# A nanobody against a DUF4325 domain

We start with a nanobody that sets all three CDRs and part of its framework against a DUF4325 domain-containing protein from Burkholderiales. Every structure and binding effect here comes from computation, not measurement.

The target: MDEHVIVDFNKIQGPVYTGRARGEALRAQYQLDLMDDKSAQVDVIIPENTYTVSSSFFLGLFGPSVVKAGSVELFKQRFHFRAPEFMSSIIDDHAAKALQGRTLLSH

The starting nanobody: DVQLVESGGGLVQPGGSLRLSCAASGFTFNIVNLGWFRQAPGKEREFIGAIRIKEGSTFYAVSEKGRFTISRDNSKNTLYLQMNSLRPEDTAVYYCAAAYYDRDRRSLDFYWGQGTLVTVSS

Folding the sequences together gives this model.
């Protein structure tokens, strides 16, 4: 319940964070499925020099956690983002896409 | 239609300078970041730097050491890359790129220009 994980984008090759498969590989590396089962708190650091975090990368990395939480609000109770200003509303939009049943569209 | 058109590439001697231009047009979306990348033969694309459109501030790759300067025309349609003290290892295709928010799709997307070749050789 009090377990903490830090997902620090400074330790990830950036400043362009794209690709669904890349996000999925990082999810496995951070063991976020296990951390979801433990209800761990996750701090996510996105550096100020970030060019972009694409929706596909976000969904690969965090999408299953959003689905398990059932809402963007509940997801963000466990996942705490520190990010540049331009990302603030974009993070919410990326998380919301996980709940839209994207498997039917295959985009 | 969204278009990013780079120009100003060419052959230049080591130690020389070049100024690249990127004309951005056809965007019905808000561009968030407009920036420069490069790809040397056999290598992955490498970020150089960008400008945040809303704030007007520039930011550069951590490895960038001040030989390259990004600026934008106040008319808002042209991004520049000033490259000084060029070296043979700067030989690459230079790409203008936009990170833009598509309000209809509710997504941050990414668009590349066609690229302009810079060759630094004696």
């Amino acid at each position: 319940m009090d377990e903490h994980v830090i997902v620090d984008f400074n330790k990830i090759q950036g400043p362009v964070y794209t690709g669904r498969a890349r996000g999925e590989a990082l999810r496995a590396q951070y063991q976020l499925d296990l951390m979801d089962d433990k209800s761990a708190q996750v701090d996510v650091i996105i550096p100020e020099n970030t060019y972009t975090v694409s929706s596909s990368f976000f969904l690969g990395l965090f999408g299953p956690s959003v689905v398990k939480a059932g809402s963007v609000e509940l997801f963000k109770q466990r996942f705490h983002f520190r990010a540049p200003e331009f990302m603030s509303s974009i993070i919410d939009d990326h998380a919301a896409k996980a709940l839209q049943g994207r498997t039917l569209l295959s985009h | 239609d969204v278009q990013l058109v780079e120009s100003g590439g060419g052959l230049v001697q080591p130690g020389g300078s070049l100024r690249l231009s990127c004309a951005a047009s056809g965007f019905t979306f808000n561009i968030v970041n407009l920036g420069w990348f490069r790809q040397a033969p056999g290598k992955e694309r490498e970020f150089i730097g960008a400008i945040r459109i809303k704030e007007g501030s520039t930011f550069y790759a951590v490895s960038e050491k001040g030989r390259f300067t990004i600026s934008r025309d106040n008319s808002k349609n042209t991004l520049y890359l000033q490259m000084n003290s060029l070296r043979p290892e700067d030989t690459a295709v230079y790409y203008c790129a936009a990170a833009y928010y598509d309000r209809d799709r509710r997504s941050l997307d990414f668009y590349w220009g066609q690229g302009t070749l810079v060759t630094v050789s004696s």

Numbering is sequential along each chain, with no antibody scheme. Residues belong to the nanobody unless I assign them to the target.

At the centre is a loop residue, target Y51, surrounded by the nanobody's N33, F37, F47, A50, F59, A99 and F110. Nearby, V32 and R52 lean on target F86 in a helical stretch, where CDR3 also reaches target I90 and D93. Each mutant is built from and compared with the best design so far, which we call the reference.

## CDR3 and the target's helical face

We begin with R105N, where the arginine only grazes target K97. Should it be adopted, the target is predicted to be held about equally tightly. The asparagine gains a backbone hydrogen bond with target K97, apparently worth little, so we keep the starting design.

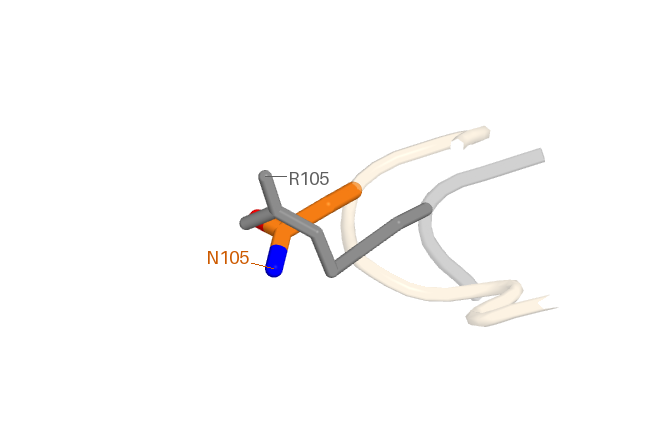
R105N, with the old side chain gray and the new one orange; target residues, otherwise blue, are too distant to appear. The close-ups each come from a single predicted structure, whose polar contacts are dashed; the discussion ignores those that don't recur across predictions.

In E55S/Y101R/L108T, E55 starts near the like charge of target E85, Y101 touches target I90 and D93, and L108 rests on target T52 and I90. The expected effect is that binding gets neither stronger nor weaker. R101 forms a salt bridge with target D93, while S55 and T108 make no lasting contact. Better electrostatics may offset lost packing.

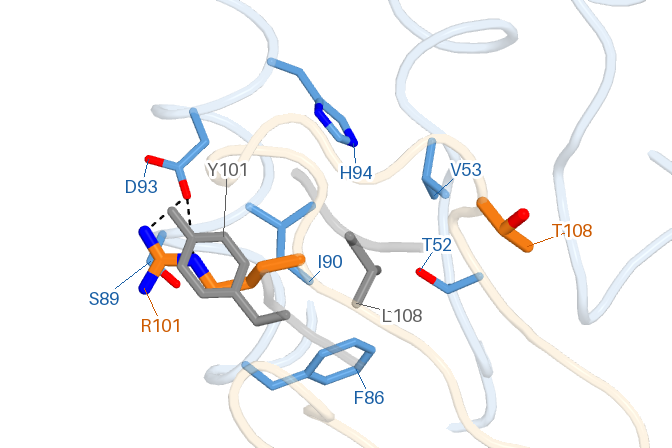
Y101R and L108T beside target T52, I90 and D93.

N33F/K54H/R106E changes N33, hydrogen-bonded to target Y51; K54, which brushes target E85; and R106, salt-bridged to target D93. Per the model, binding moves downward from the reference. No reliable pose emerges. Crowding at 33 and repulsion at 106 are both plausible, but we cannot separate them.

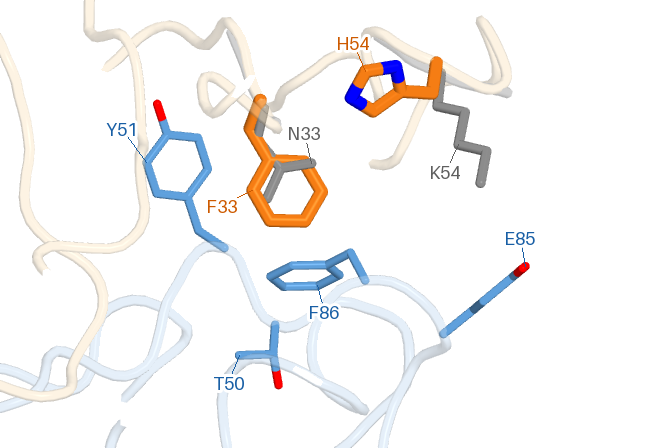
N33F and K54H overlaid on the reference pose, near target Y51 and E85.

Y101R/D104S/L108V replaces the tyrosine on target I90 and D93, an aspartate with no regular partner, and the leucine on target T52 and I90. With these adopted, we expect much the same grip. R101 engages target S89, I90 and D93, V108 keeps the leucine's partners, and S104 stays free. The added contacts do not explain the flat result.

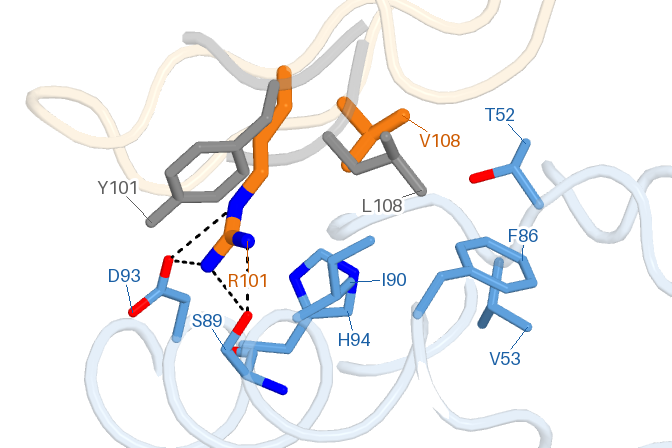
L108V and Y101R with target T52, S89, I90 and D93.

N33D/A99G/R106G alters two residues that hold target Y51 and the arginine paired with target D93. The predicted effect is weaker binding. The model cannot place this mutant with confidence; perhaps the glycines remove contacts and loosen CDR3, or the aspartate resists burial.

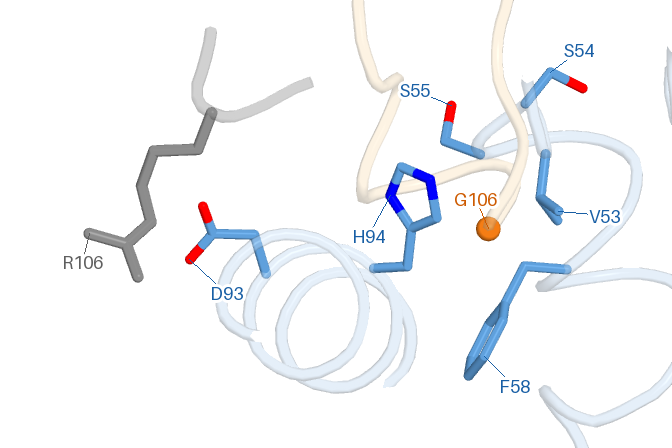
R106G overlaid on the reference pose, near target S54, D93 and H94.

## Around target Y51

F59Y adds a hydroxyl to a ring lying on target N49, T50 and Y51. Modelled binding moves neither up nor down, so the starting design remains our reference. The tyrosine touches target N49 and hydrogen-bonds to the backbone of target T50, seemingly an even trade for lost packing.

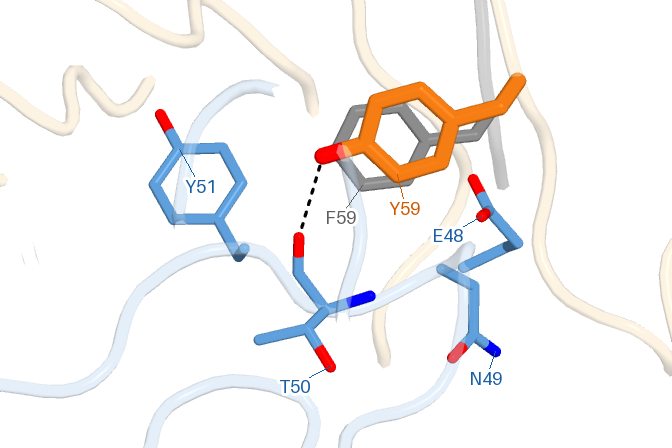
F59Y beside target N49, T50 and Y51.

In V32I/A99V/Y101R, V32 starts on target F86, A99 on target Y51, and Y101 on target I90 and D93. Should these be adopted, the target is predicted to be held more tightly, and this becomes the reference. I32 stays on target F86, V99 spans target Y51 and T52, and R101 hydrogen-bonds to target S89 and pairs with target D93. Larger aliphatic groups may fill the space better, though no substitution is isolated.

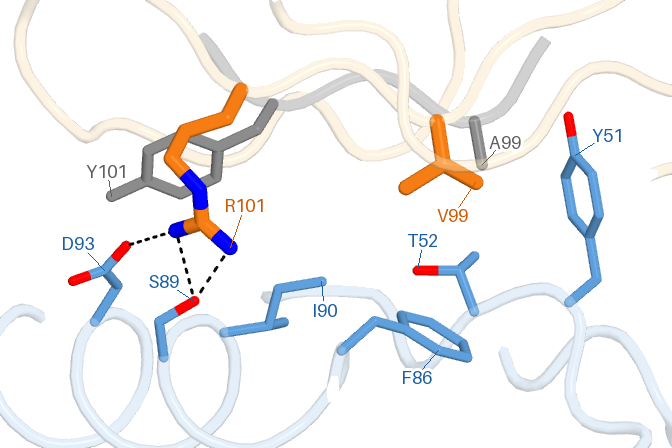
Y101R and A99V with target Y51, T52, S89 and D93.

F110E puts a carboxylate in place of a ring touching target V16, T18 and Y51. The computed effect is that binding gets much stronger, and we carry it forward. Yet E110 only skims target T18 and T52, while R106 gains contacts with target D93 and K97. CDR3 may settle better without the ring, but the local contacts hardly explain so large a gain.

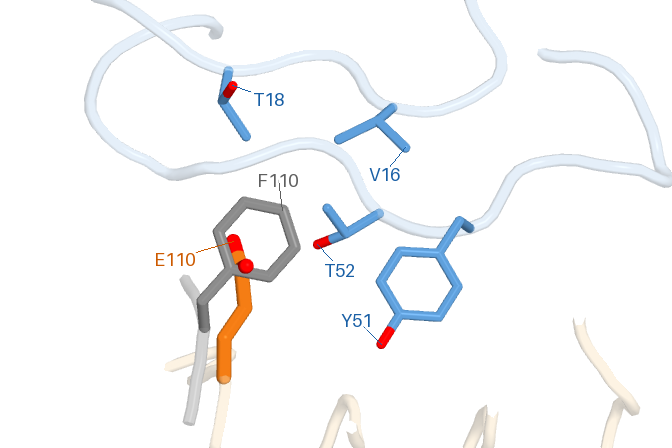
F110E among target V16, T18, Y51 and T52.

## The acidic rim and the central pocket

E55W/S107E/L108F replaces a glutamate near target E48 and E85, a serine grazing target K97, and a leucine now on target F86 and I90. Per the model, binding moves sharply downward. W55 meets target E85, E107 stays peripheral, and F108 lies on target I90 and D93. R101 and R106 both lose contacts, suggesting that the ring at 108 crowds them.

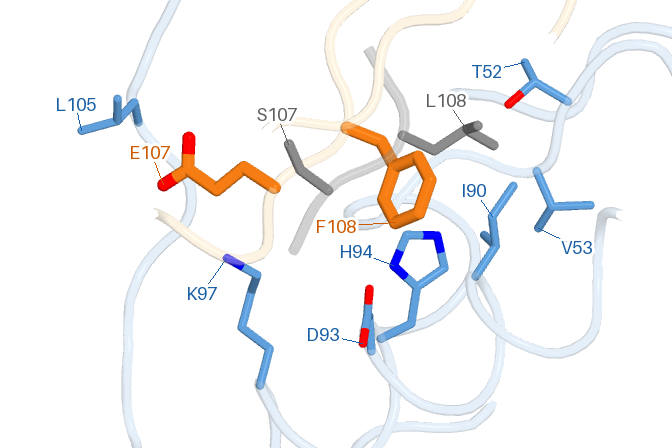
L108F and S107E near target I90, D93 and K97.

In G35M/K54H, the glycine scarcely reaches target Y51, and the lysine now has a salt bridge to target E85. With this pair adopted, we expect a far weaker hold. No dependable pose appears. Methionine may overfill the pocket, and mostly neutral histidine would be a poor partner for an acid.

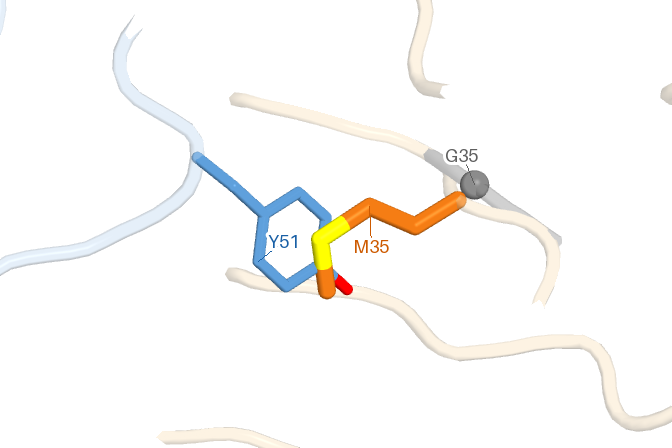
G35M overlaid on the reference pose, beside target Y51.

R52A/A98D/R101F changes the arginines paired with target E48 and D93, plus an alanine at the edge of target Y51. The expected effect is much weaker binding. We have no trustworthy pose, but removing two positive charges and adding a negative one probably suits this acidic surface badly.

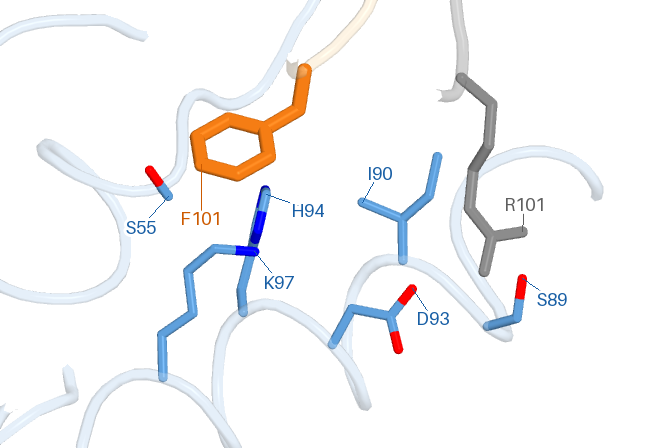
R101F overlaid on the reference pose, near target S89, I90 and D93.

A50L enlarges a side chain resting against target Y51. Computed binding stays about level, and we retain alanine. Leucine also touches target Y51, but F59 shifts off target T50 and Y51 toward target E48, so one contact may simply replace another.

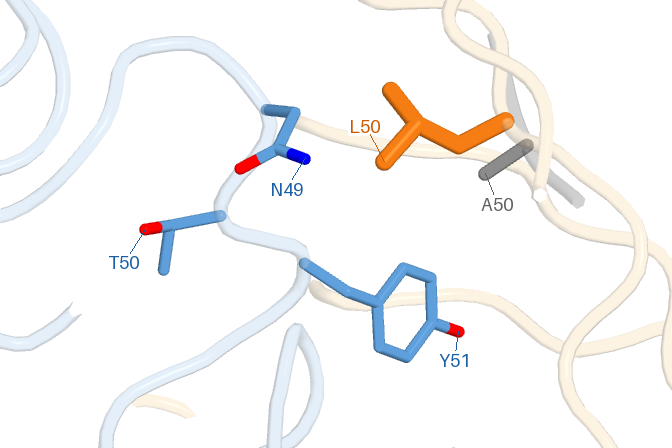
A50L beside target N49, T50 and Y51.

F59L replaces the ring covering target P15, N49, T50 and Y51. Should it be adopted, the predicted hold is far weaker. Leucine reaches only target N49 and Y51. Since tyrosine is tolerated in the starting design, this loop seems to want a broad aromatic face.

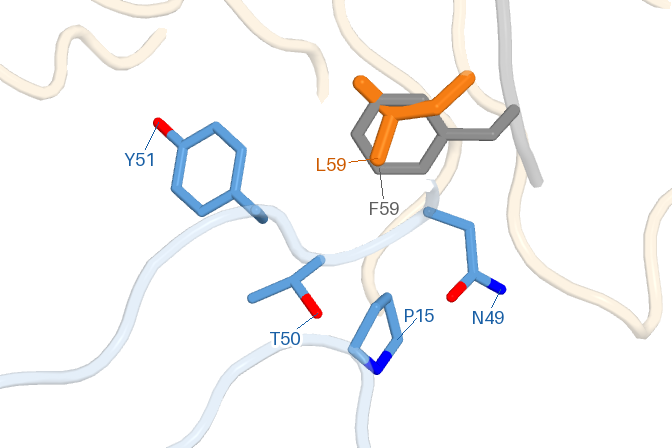
F59L with target P15, N49, T50 and Y51.

N33F, on its own, replaces an amide that hydrogen-bonds to the backbone of target T50 and Y51. Binding is predicted to get much weaker. The nanobody docks differently, with F33 on target V16 and T52. A bulky ring without hydrogen-bonding groups presumably cannot support the original arrangement.

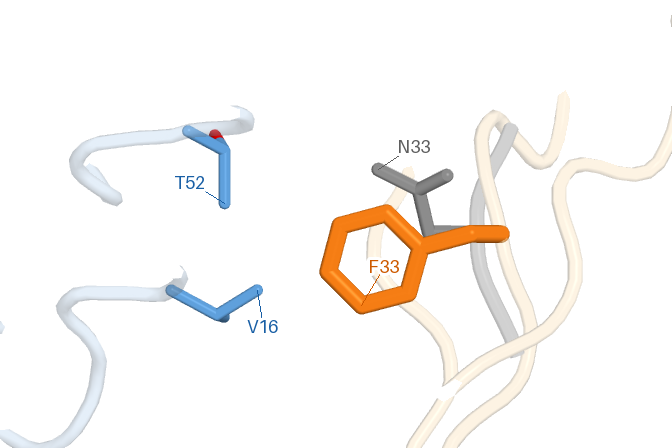
N33F near target V16 and T52, with the reference overlaid on the mutant's pose.

## Across the three CDRs

In K54R/R106Y/L108W, K54 and R106 start out paired with target E85 and D93 respectively, and L108 touches target F86 and I90. Modelled binding falls steeply. W108 lies on target I90 and hydrogen-bonds to target D93, but R54 and Y106 hardly reach their partners. The lost salt bridges may outweigh what tryptophan adds.

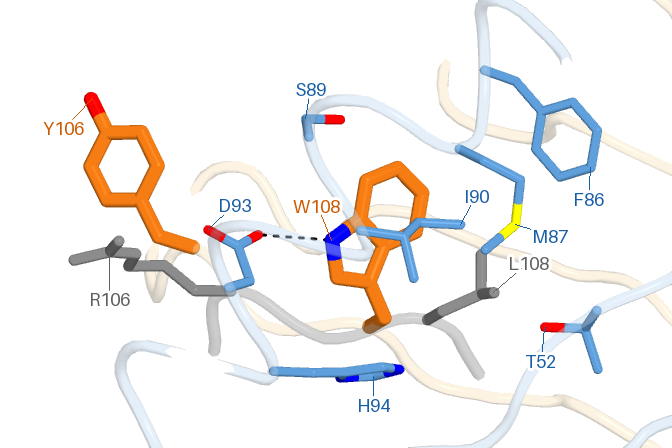
L108W and R106Y near target F86, I90 and D93.

N33F/R105K changes the asparagine on target T50 and Y51 and an arginine with no stable contact. If both are adopted, the target is expected to be held far more weakly. The pose changes again, with F33 on target T52 and K105 unengaged. N33F behaves similarly alone, making it the probable cause.

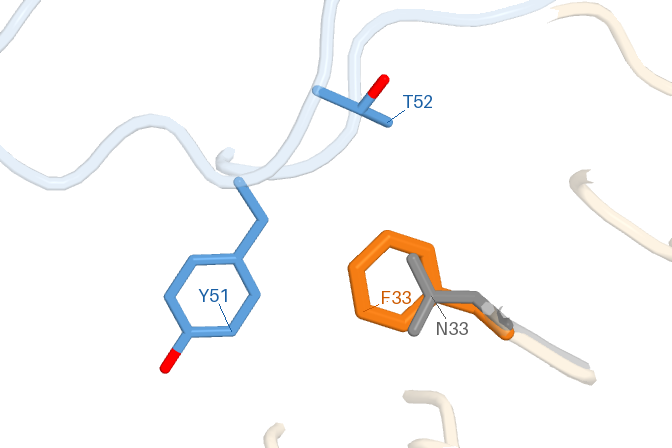
N33F near target Y51 and T52, with the reference overlaid on the mutant's pose.

S57R/L108T replaces an unengaged serine and the leucine on target F86 and I90. The predicted effect is stronger binding, and this becomes the reference. R57 forms a salt bridge with target E48 and a hydrogen bond with target N49, while T108 still touches target I90. The new charge pair is a plausible explanation, though neither substitution is tested alone.

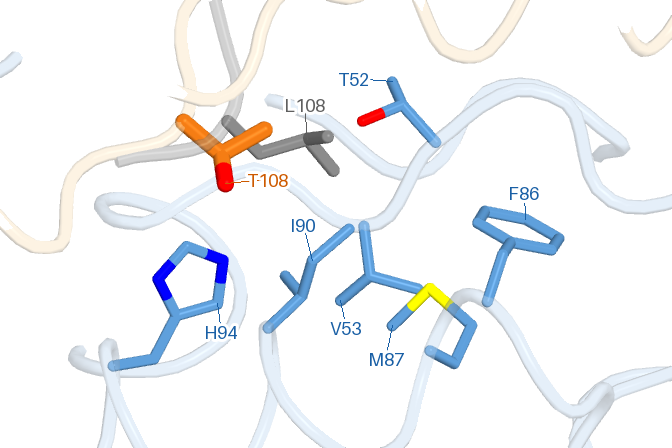
L108T near target T52, F86 and I90.

I32V/A50L/S107Q changes the isoleucine on target F86, the alanine on target Y51, and a serine brushing target D93. Per the model, binding drops far below the reference. There is no credible pose to explain why. V32 and L50 are each tolerated in other backgrounds, so the cause may be the combination or Q107.

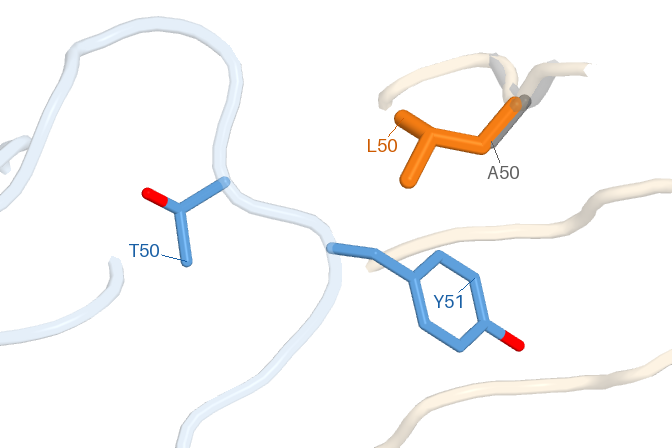
A50L overlaid on the reference pose, beside target T50 and Y51.

## The whole interface

The best design carries V32I/S57R/A99V/Y101R/L108T/F110E. It is predicted to bind far better than the start, with a confidently modelled interface.

Its sequence: DVQLVESGGGLVQPGGSLRLSCAASGFTFNIINLGWFRQAPGKEREFIGAIRIKEGRTFYAVSEKGRFTISRDNSKNTLYLQMNSLRPEDTAVYYCAAVYRDRDRRSTDEYWGQGTLVTVSS

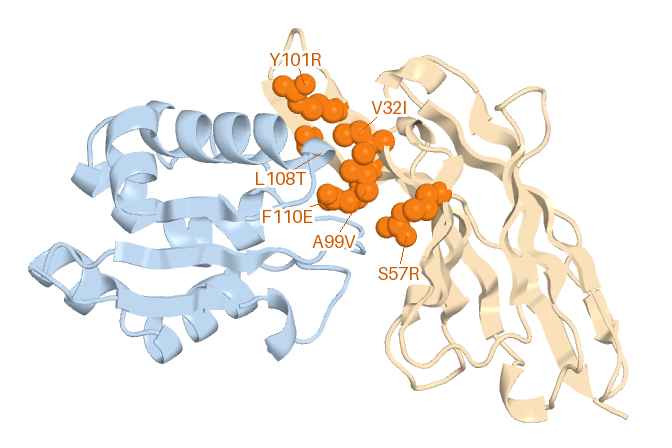
The final complex, with the target pale blue, the nanobody pale orange and the substituted side chains as orange spheres.

So what does this target want? The predictions favor a snug pocket around target Y51, built from F37, F47, A50 and V99, with an aromatic ring at 59 and N33 hydrogen-bonding to the target backbone. At 110, beside target T52, they strongly prefer glutamate to phenylalanine.

Around that pocket, they favor positive charge facing acids: R52 and R57 at target E48, K54 at target E85, and R101 and R106 at target D93. Modest side chains suit the helical face, with I32 on target F86 and T108 on target I90.

The clearest things to avoid are phenylalanine at 33 and leucine at 59. On the less direct evidence of combined substitutions, the predictions also disfavor bulk at 35, large aromatics at 108, and giving up the salt bridges along the acidic rim.